The binder covered a patch on the target, a STAS-like domain-containing protein, made up largely of loops, with neighbouring helices completing the surface. It was a minibinder of 79 residues that met this patch with two helices and the loop between them.

Target sequence: MKTISIANNFTKYPGGRYRKHGKGSGEEFRDVWLIPALQNNEQLTIELDGTAGYSSSFLEEAFGGLVRKGFKKDLVHRLIKFKANGPFRAYETMIWNYVDASPTETLRQS

Starting binder sequence: SLYSEKQKERLVFALNQFQNKYEGQLTEKIEDALNELSNKVAQGEIPFEDLKRELRKVFIEEGDPRLLAVLISLLNAAQ

Structure prediction before any mutation:
Amino acid sequence: MKTISIANNFTKYPGGRYRKHGKGSGEEFRDVWLIPALQNNEQLTIELDGTAGYSSSFLEEAFGGLVRKGFKKDLVHRLIKFKANGPFRAYETMIWNYVDASPTETLRQS
Amino acid sequence: SLYSEKQKERLVFALNQFQNKYEGQLTEKIEDALNELSNKVAQGEIPFEDLKRELRKVFIEEGDPRLLAVLISLLNAAQ
Repeated sequence: MKTISIANNFTKYPGGRYRKHGKGSGEEFRDVWLIPALQNNEQLTIELDGTAGYSSSFLEEAFGGLVRKGFKKDLVHRLIKFKANGPFRAYETMIWNYVDASPTETLRQS
Repeated sequence: SLYSEKQKERLVFALNQFQNKYEGQLTEKIEDALNELSNKVAQGEIPFEDLKRELRKVFIEEGDPRLLAVLISLLNAAQ
């Protein structure tokens, strides 16, 4: 089990959706931190406090983007946990709404 | 540096909260501008008056002027 702080281990200023928007994007966080944990079947606890907040674009790309990349929703729920206090608790709710609403990509037909 | 660390926190937070509050009422072009400009503020790469000017430009083309007024007011209070 591993715990990371977005504020301390990634950025205090989470950016927008894609790397093209600048450092600290949802795409970057997904690819560098979340996908490796899921690929290794490792539980990851994410501390949300301490940042300048999060945009909807950041959260949707980082977490809804996992489902679009082919990770199953139940796997994401099982392996990803959050720590959030006060107003940061609303971001956890947003995250799960994005994961649960994300369409699953169909890679093959056979 | 164009901004103190507290100014960066307040400005980035204001931009994030605006985007979250008005999710679904913003065009993709407006969201892209918000995302890019927020990063430039965090990096200290855009002066405050230029930030407001760029936002006015993109809202004139695609945005709701009432939402622009809200955003400018939030940014003025946060700087």

The binder's first helix ran from target Y13 along target A52 to S57, and its loop reached target Y98. Its second helix lay against target G16 and H21 to K23. All structures and binding outcomes described here were computed, not measured. Each variant was made from, and compared with, the best design so far, called the parent.

## Variant 1: K8F/E9L/V12F

Against the target, K8F/E9L/V12F made for a far worse predicted binder. In the parent's first helix, K8 and V12 rested on target Y13, with V12 also meeting A52 and E9 grazing both. The variant could not be placed reliably, so crowding by the two phenylalanines was only a possible cause.

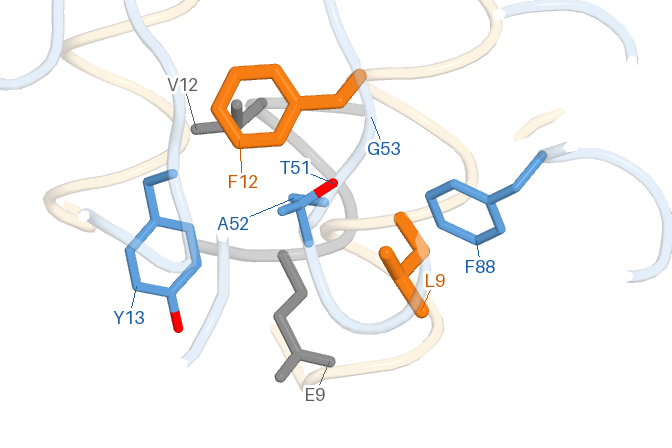
V12F and E9L near target Y13 and A52, with old side chains gray, new ones orange and target residues blue. Only one of the repeated predictions is pictured each time, with dashes for its possible hydrogen bonds; the discussion ignores those that don't recur across predictions.

## Variant 2: E5T/E9V/E23Q

When E5T/E9V/E23Q was introduced, the modelled complex was weaker. Binder V9 gained packing on target A52, but T5 gave up the hydrogen bond to target Y13. In the loop, Q23 bonded to target S56 instead of Y98, while binder Q19 lost bonds to S56 and the S57 backbone. These polar losses may have outweighed the added packing.

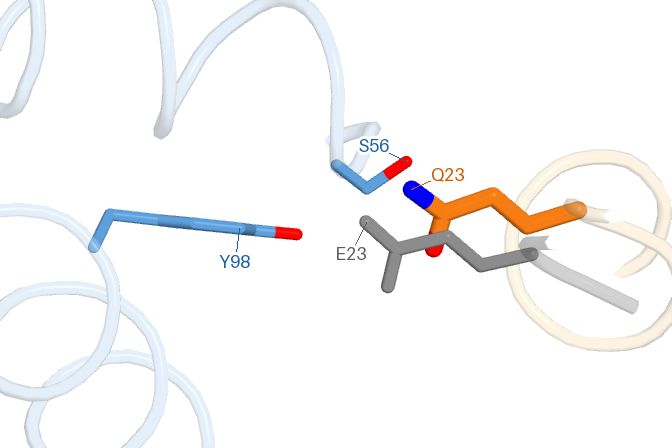
E23Q beside target S56 and Y98.

## Variant 3: E36H/N39W/A42E

With E36H/N39W/A42E, the binder was predicted to underperform the parent by a wide margin. On the second helix, N39 had bonded to the backbone of target K23, and A42 had sat against target Y13. No dependable arrangement emerged to show whether bulk or charge was responsible.

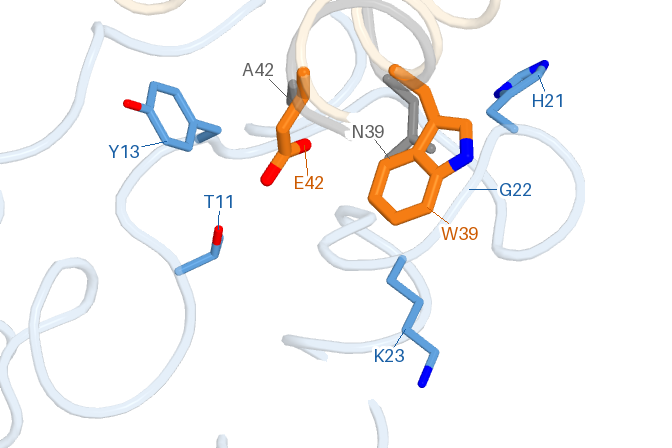
N39W and A42E near target Y13, G22 and K23.

## Variant 4: F13Q/N20F

Swapping in F13Q/N20F left predicted binding much like the parent's. Binder Q13 still touched target A52. F20 gave up asparagine's hydrogen bonds to the backbone of target Y54 and S56 but spread over a wider area, including L59 and Y91, which plausibly compensated. Neither mutation was kept.

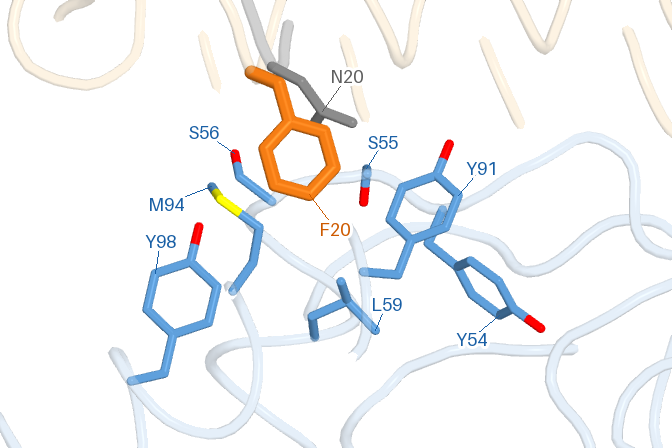
N20F among target Y54, S56, L59, Y91 and M94.

## Variant 5: E23R/N35Y/A42Y

Computed binding deteriorated sharply after E23R/N35Y/A42Y. In the parent, E23 bonded to target Y98, N35 lay against target G16 and H21, and A42 met target Y13. All three replacements were larger, but without a trustworthy model of the complex, none could be singled out.

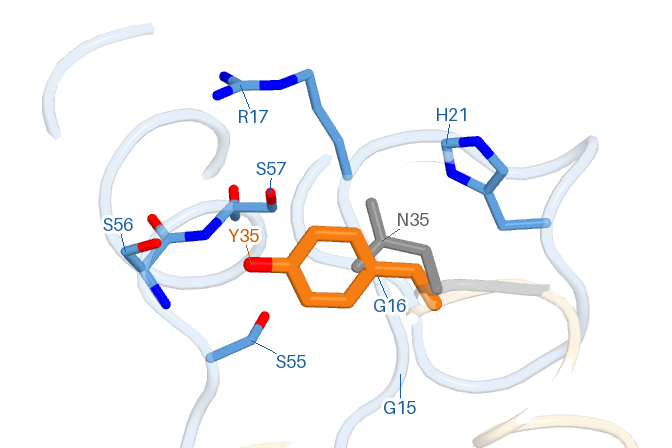
N35Y, overlaid on the parent's pose, near target G16, R17 and H21.

## Variant 6: V12K/N20Y

V12K/N20Y made for a much poorer binder in the predictions. It put a charge where binder V12 had covered target Y13 and A52, and removed the amide through which N20 held the target backbone. Either could have been costly, though the variant's own contacts remained uncertain.

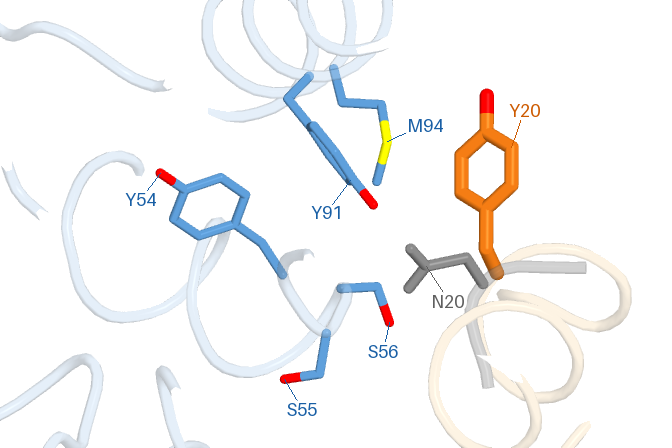
N20Y near target Y54, S56 and M94.

## Variant 7: E9W/D32Q/E36S

When E9W/D32Q/E36S was introduced, the predicted complex was about as tight as before, and the parent stayed. Binder W9 settled against target Y13, T51 and A52 and bonded to the T51 backbone. However, Q32 lost the bond to target H21, and binder Q19 lost bonds at target S56 and S57. Gains and losses may have cancelled.

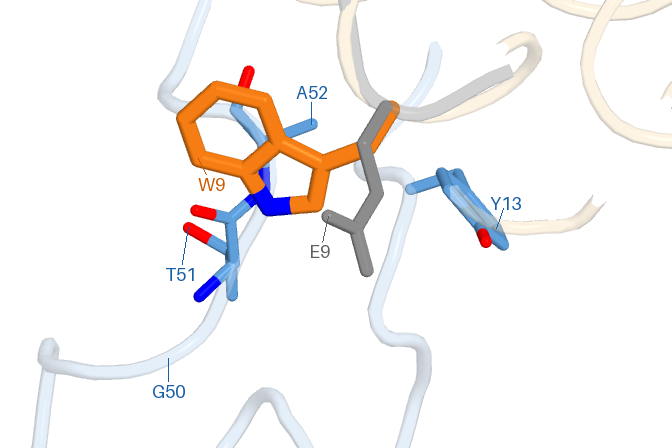
E9W beside target Y13, T51 and A52.

## Variant 8: F13I/N16M/Q19M

Carrying F13I/N16M/Q19M, the binder fell far short of the parent in computed binding. N16 had bonded to the backbone of target A52 and G53, and Q19 to target S56 and S57. The methionines made none of these bonds, and binder E23 also lost its bond to target Y98. This stretch of backbone and serines appeared to need polar partners.

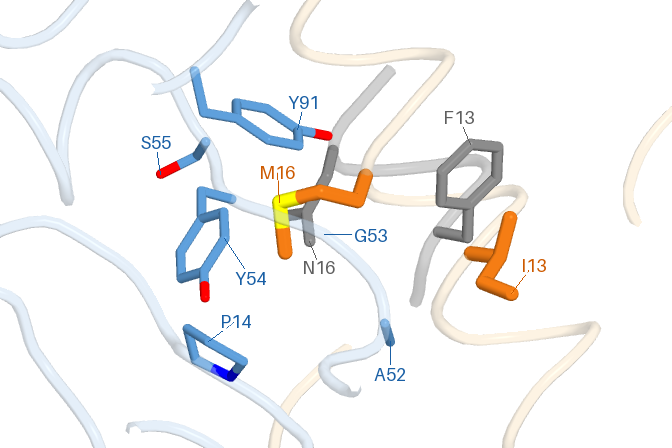
N16M and F13I along target A52, G53, Y54 and S55.

## Variant 9: N35H

With N35H swapped in, the design ended up a stronger predicted binder and became the parent. On the second helix, H35 lay against target G16 and H21, just as asparagine had. Its ring may have fitted there more fully, but the contacts did not explain the gain, and binder Q19 and E23 even lost some.

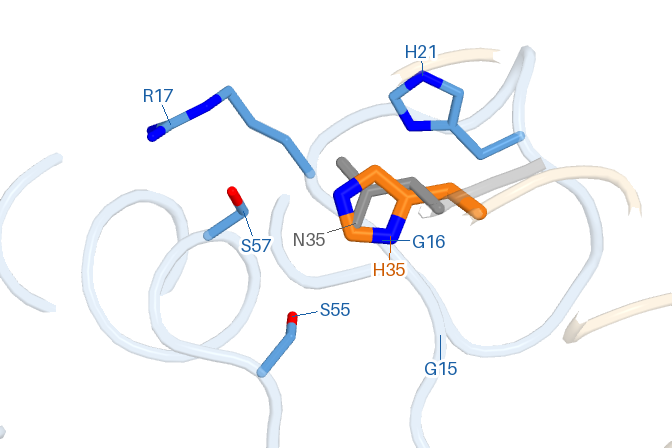
N35H beside target G16 and H21.

## Variant 10: N20Y

Predicted binding deteriorated after N20Y. Binder N20 had hydrogen-bonded to the backbone of target Y54 and S56, whereas tyrosine only leaned on target M94. Unlike the phenylalanine of variant 4, it apparently found too little packing to repay the lost bonds.

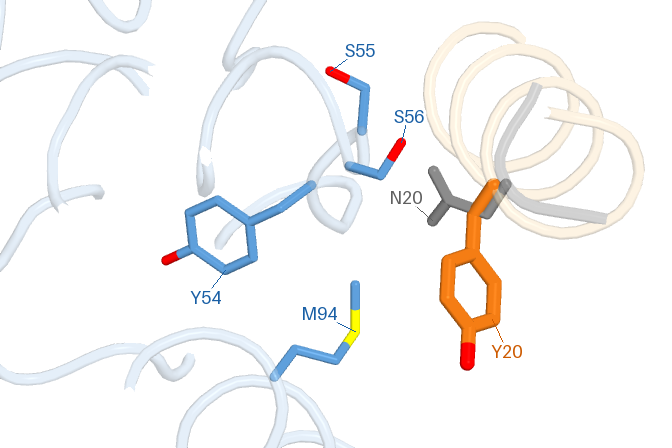
N20Y beside target Y54, S55, S56 and M94.

## Variant 11: V12I/E23L/H35N

Against the target, V12I/E23L/H35N made for a far worse modelled binder. I12 kept valine's partners, L23 touched target S56, and N35 added a bond to target S57, while binder N20 lost its packing on S56. Undoing the helpful N35H probably contributed, but the contacts did not account for so large a drop.

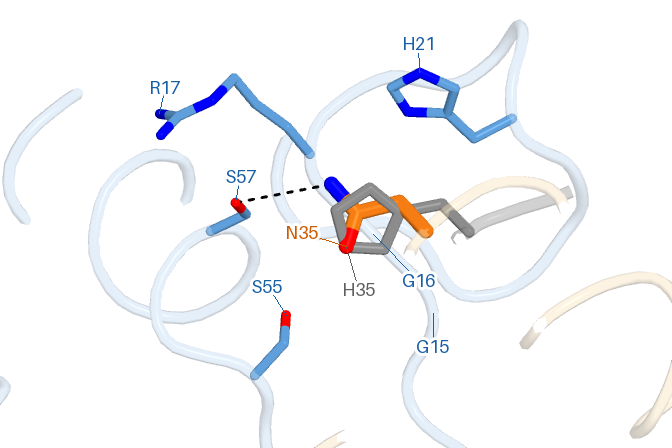
H35N near target G16, H21 and S57.

## Variant 12: K8E/F13Y

With K8E/F13Y introduced, the complex was predicted to be about as stable, and the parent was retained. Binder E8 took over the hydrogen bond to target Y13 from E5, which paired with target K12 instead. The binder's new tyrosine covered target A52 and G53 as phenylalanine had, suggesting an even exchange overall.

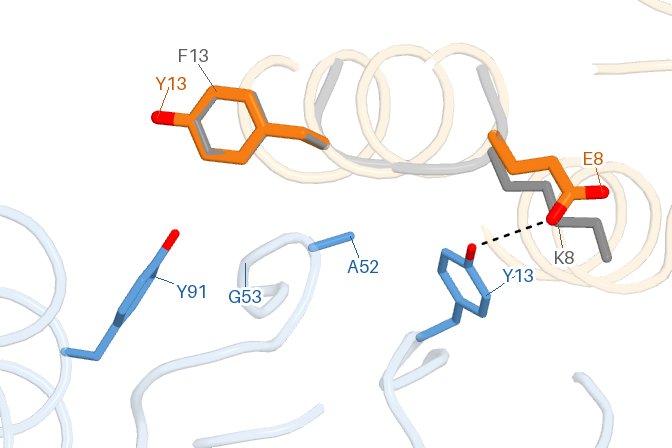
Binder mutations F13Y and K8E near target Y13, A52 and G53.

## Variant 13: K8T/E36T

The binder bearing K8T/E36T outperformed the parent in the predictions and replaced it. T8 still rested on target Y13, while T36 drew back from target H21, and binder E5 lost its bond to Y13. These contacts offered no clear reason for the gain, and neither mutation was tested alone.

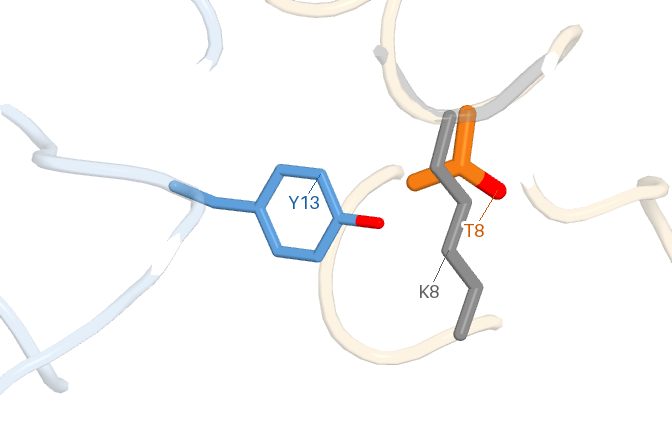
K8T beside target Y13.

## Variant 14: F13S/D32Q

Swapping in F13S/D32Q produced a far weaker predicted binder. S13 lost most of phenylalanine's contact with target A52 and G53. Neutral Q32 gave up the salt bridge to target K20 and the bond to H21, and binder H35 lost a bond to target S57. Both positions had changed before without a net penalty, so the combination or the newer parent may have mattered.

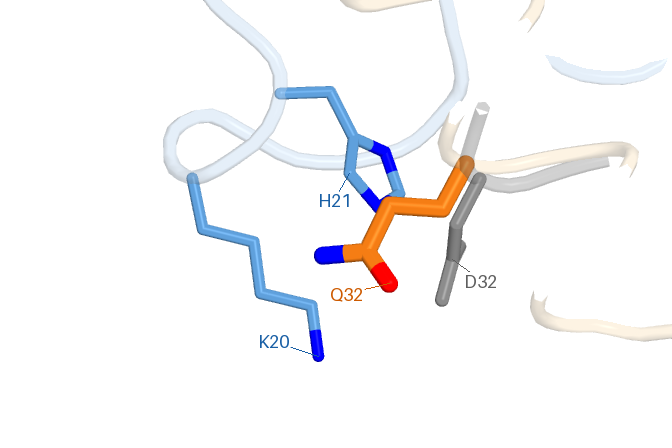
D32Q beside target K20 and H21.

## Variant 15: E9W/H35D/N39V

Modelled binding improved after E9W/H35D/N39V, and all three were carried forward. W9 extended its reach from target A52 to Y13 and T51. D35 kept histidine's contacts and added a bond to the backbone of target R17, whose side chain formed a salt bridge with binder E31. V39 stayed against target H21 and G22 but lost the K23 backbone bond. An acid plausibly suited this basic region, although its share was not isolated.

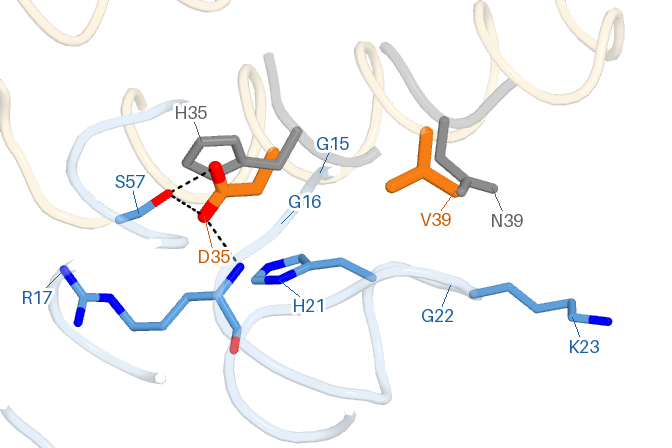
H35D and N39V near target R17, H21, G22 and K23.

## Variant 16: W9E/V12I/P65Y

W9E/V12I/P65Y made for essentially unchanged predicted binding and was not kept. E9 held on to target Y13 alone, I12 matched valine's contacts, and position 65 remained out of the interface. Binder F13 and Q17 also lost their contacts, leaving the even result unexplained.

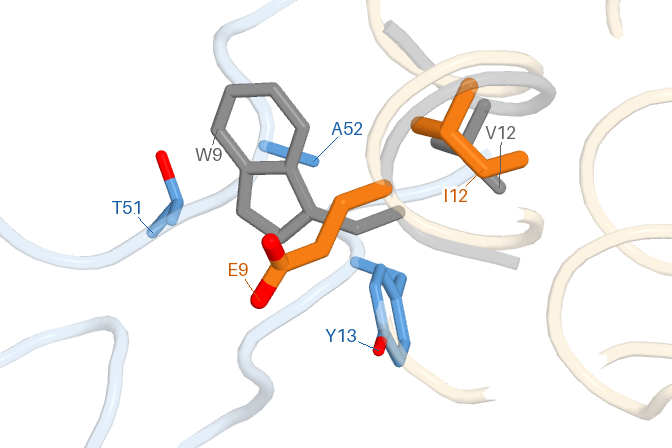
W9E and V12I near target Y13, T51 and A52.

## Variant 17: F13I/Q19T/D35M

When F13I/Q19T/D35M was introduced, the computed complex was weaker. I13 no longer reached target G53, and the shorter T19 lost the bonds to target S56 and S57. M35 preserved packing but not the bonds to target R17 and S57, and binder E31 lost its salt bridge. As in variant 8, the loss of polar contacts was a likely cause.

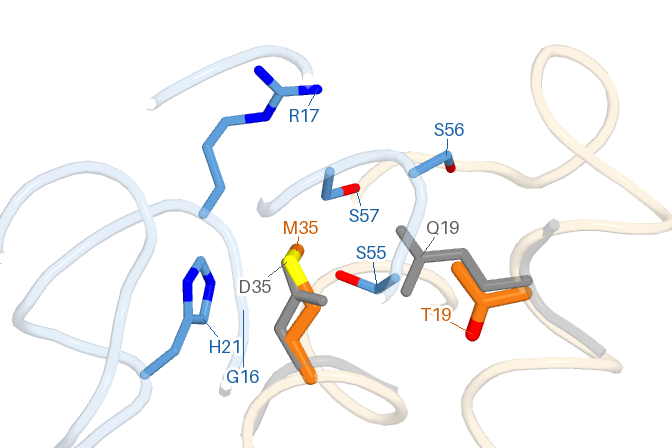
D35M and Q19T near target R17, S56 and S57.

## Variant 18: W9E/Q17F

With W9E/Q17F, the binder was predicted to perform like the parent, which stayed in place. E9 touched only target A52, and F17 lost glutamine's bond to target Y91. A new salt bridge between binder E5 and target K12 may have compensated, or the lost contacts may have been worth little.

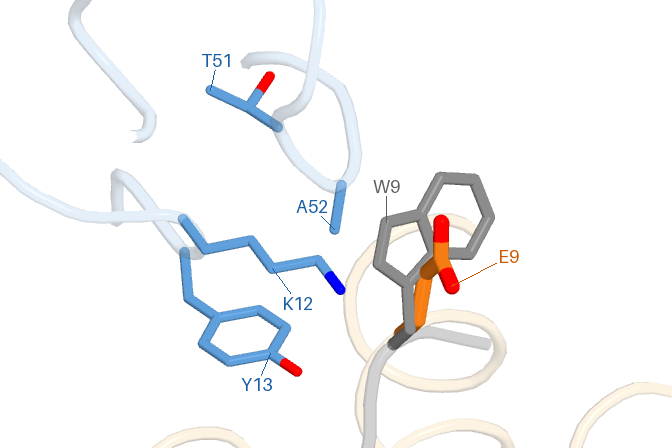
W9E near target K12, Y13, T51 and A52.

## The best design and what the target favored

Variant 15 was the best design overall, predicted to bind far better than the start, from which it differed by K8T/E9W/N35D/E36T/N39V.

Final binder sequence: SLYSEKQTWRLVFALNQFQNKYEGQLTEKIEDALDTLSVKVAQGEIPFEDLKRELRKVFIEEGDPRLLAVLISLLNAAQ

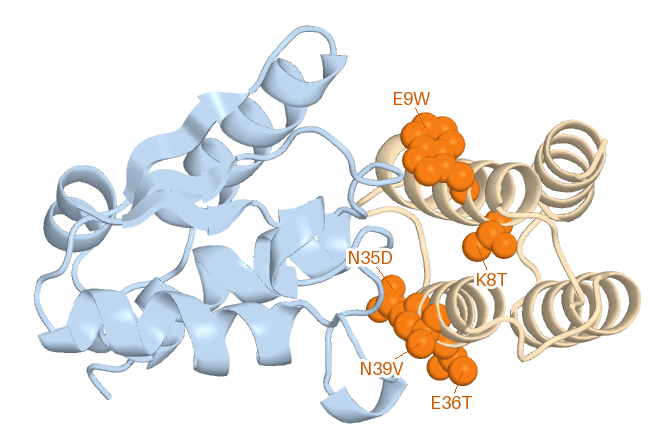
The final complex, with the target pale blue, the binder pale orange and side chains that differ from the start as orange spheres.

The predictions favored a polar centre on the binder's first helix, where the amides of N16, Q19 and N20 bonded to the backbone and serines of target A52 to S57. Beside it, T8, V12 and A42 gave compact packing on target Y13, and F13 covered target A52 and G53. Positions 9 and 17 appeared more forgiving, since even the broadly packed W9 could be replaced, alongside other mutations, without a net loss.

On the second helix, the predictions favored acids facing the target's basic patch: E31 at target R17, D32 at K20 and H21, and D35 at the R17 backbone and S57. Histidine also served at binder position 35, where it gave the only predicted gain traced to a single mutation.

The predictions disfavored tyrosine at binder position 20, along with combinations that stripped hydrogen bonds from positions 16, 19 and 35 or put large aromatic or charged side chains at 12 and 42. Most of that evidence came from grouped mutations, so it applied more firmly to those patterns than to any one residue.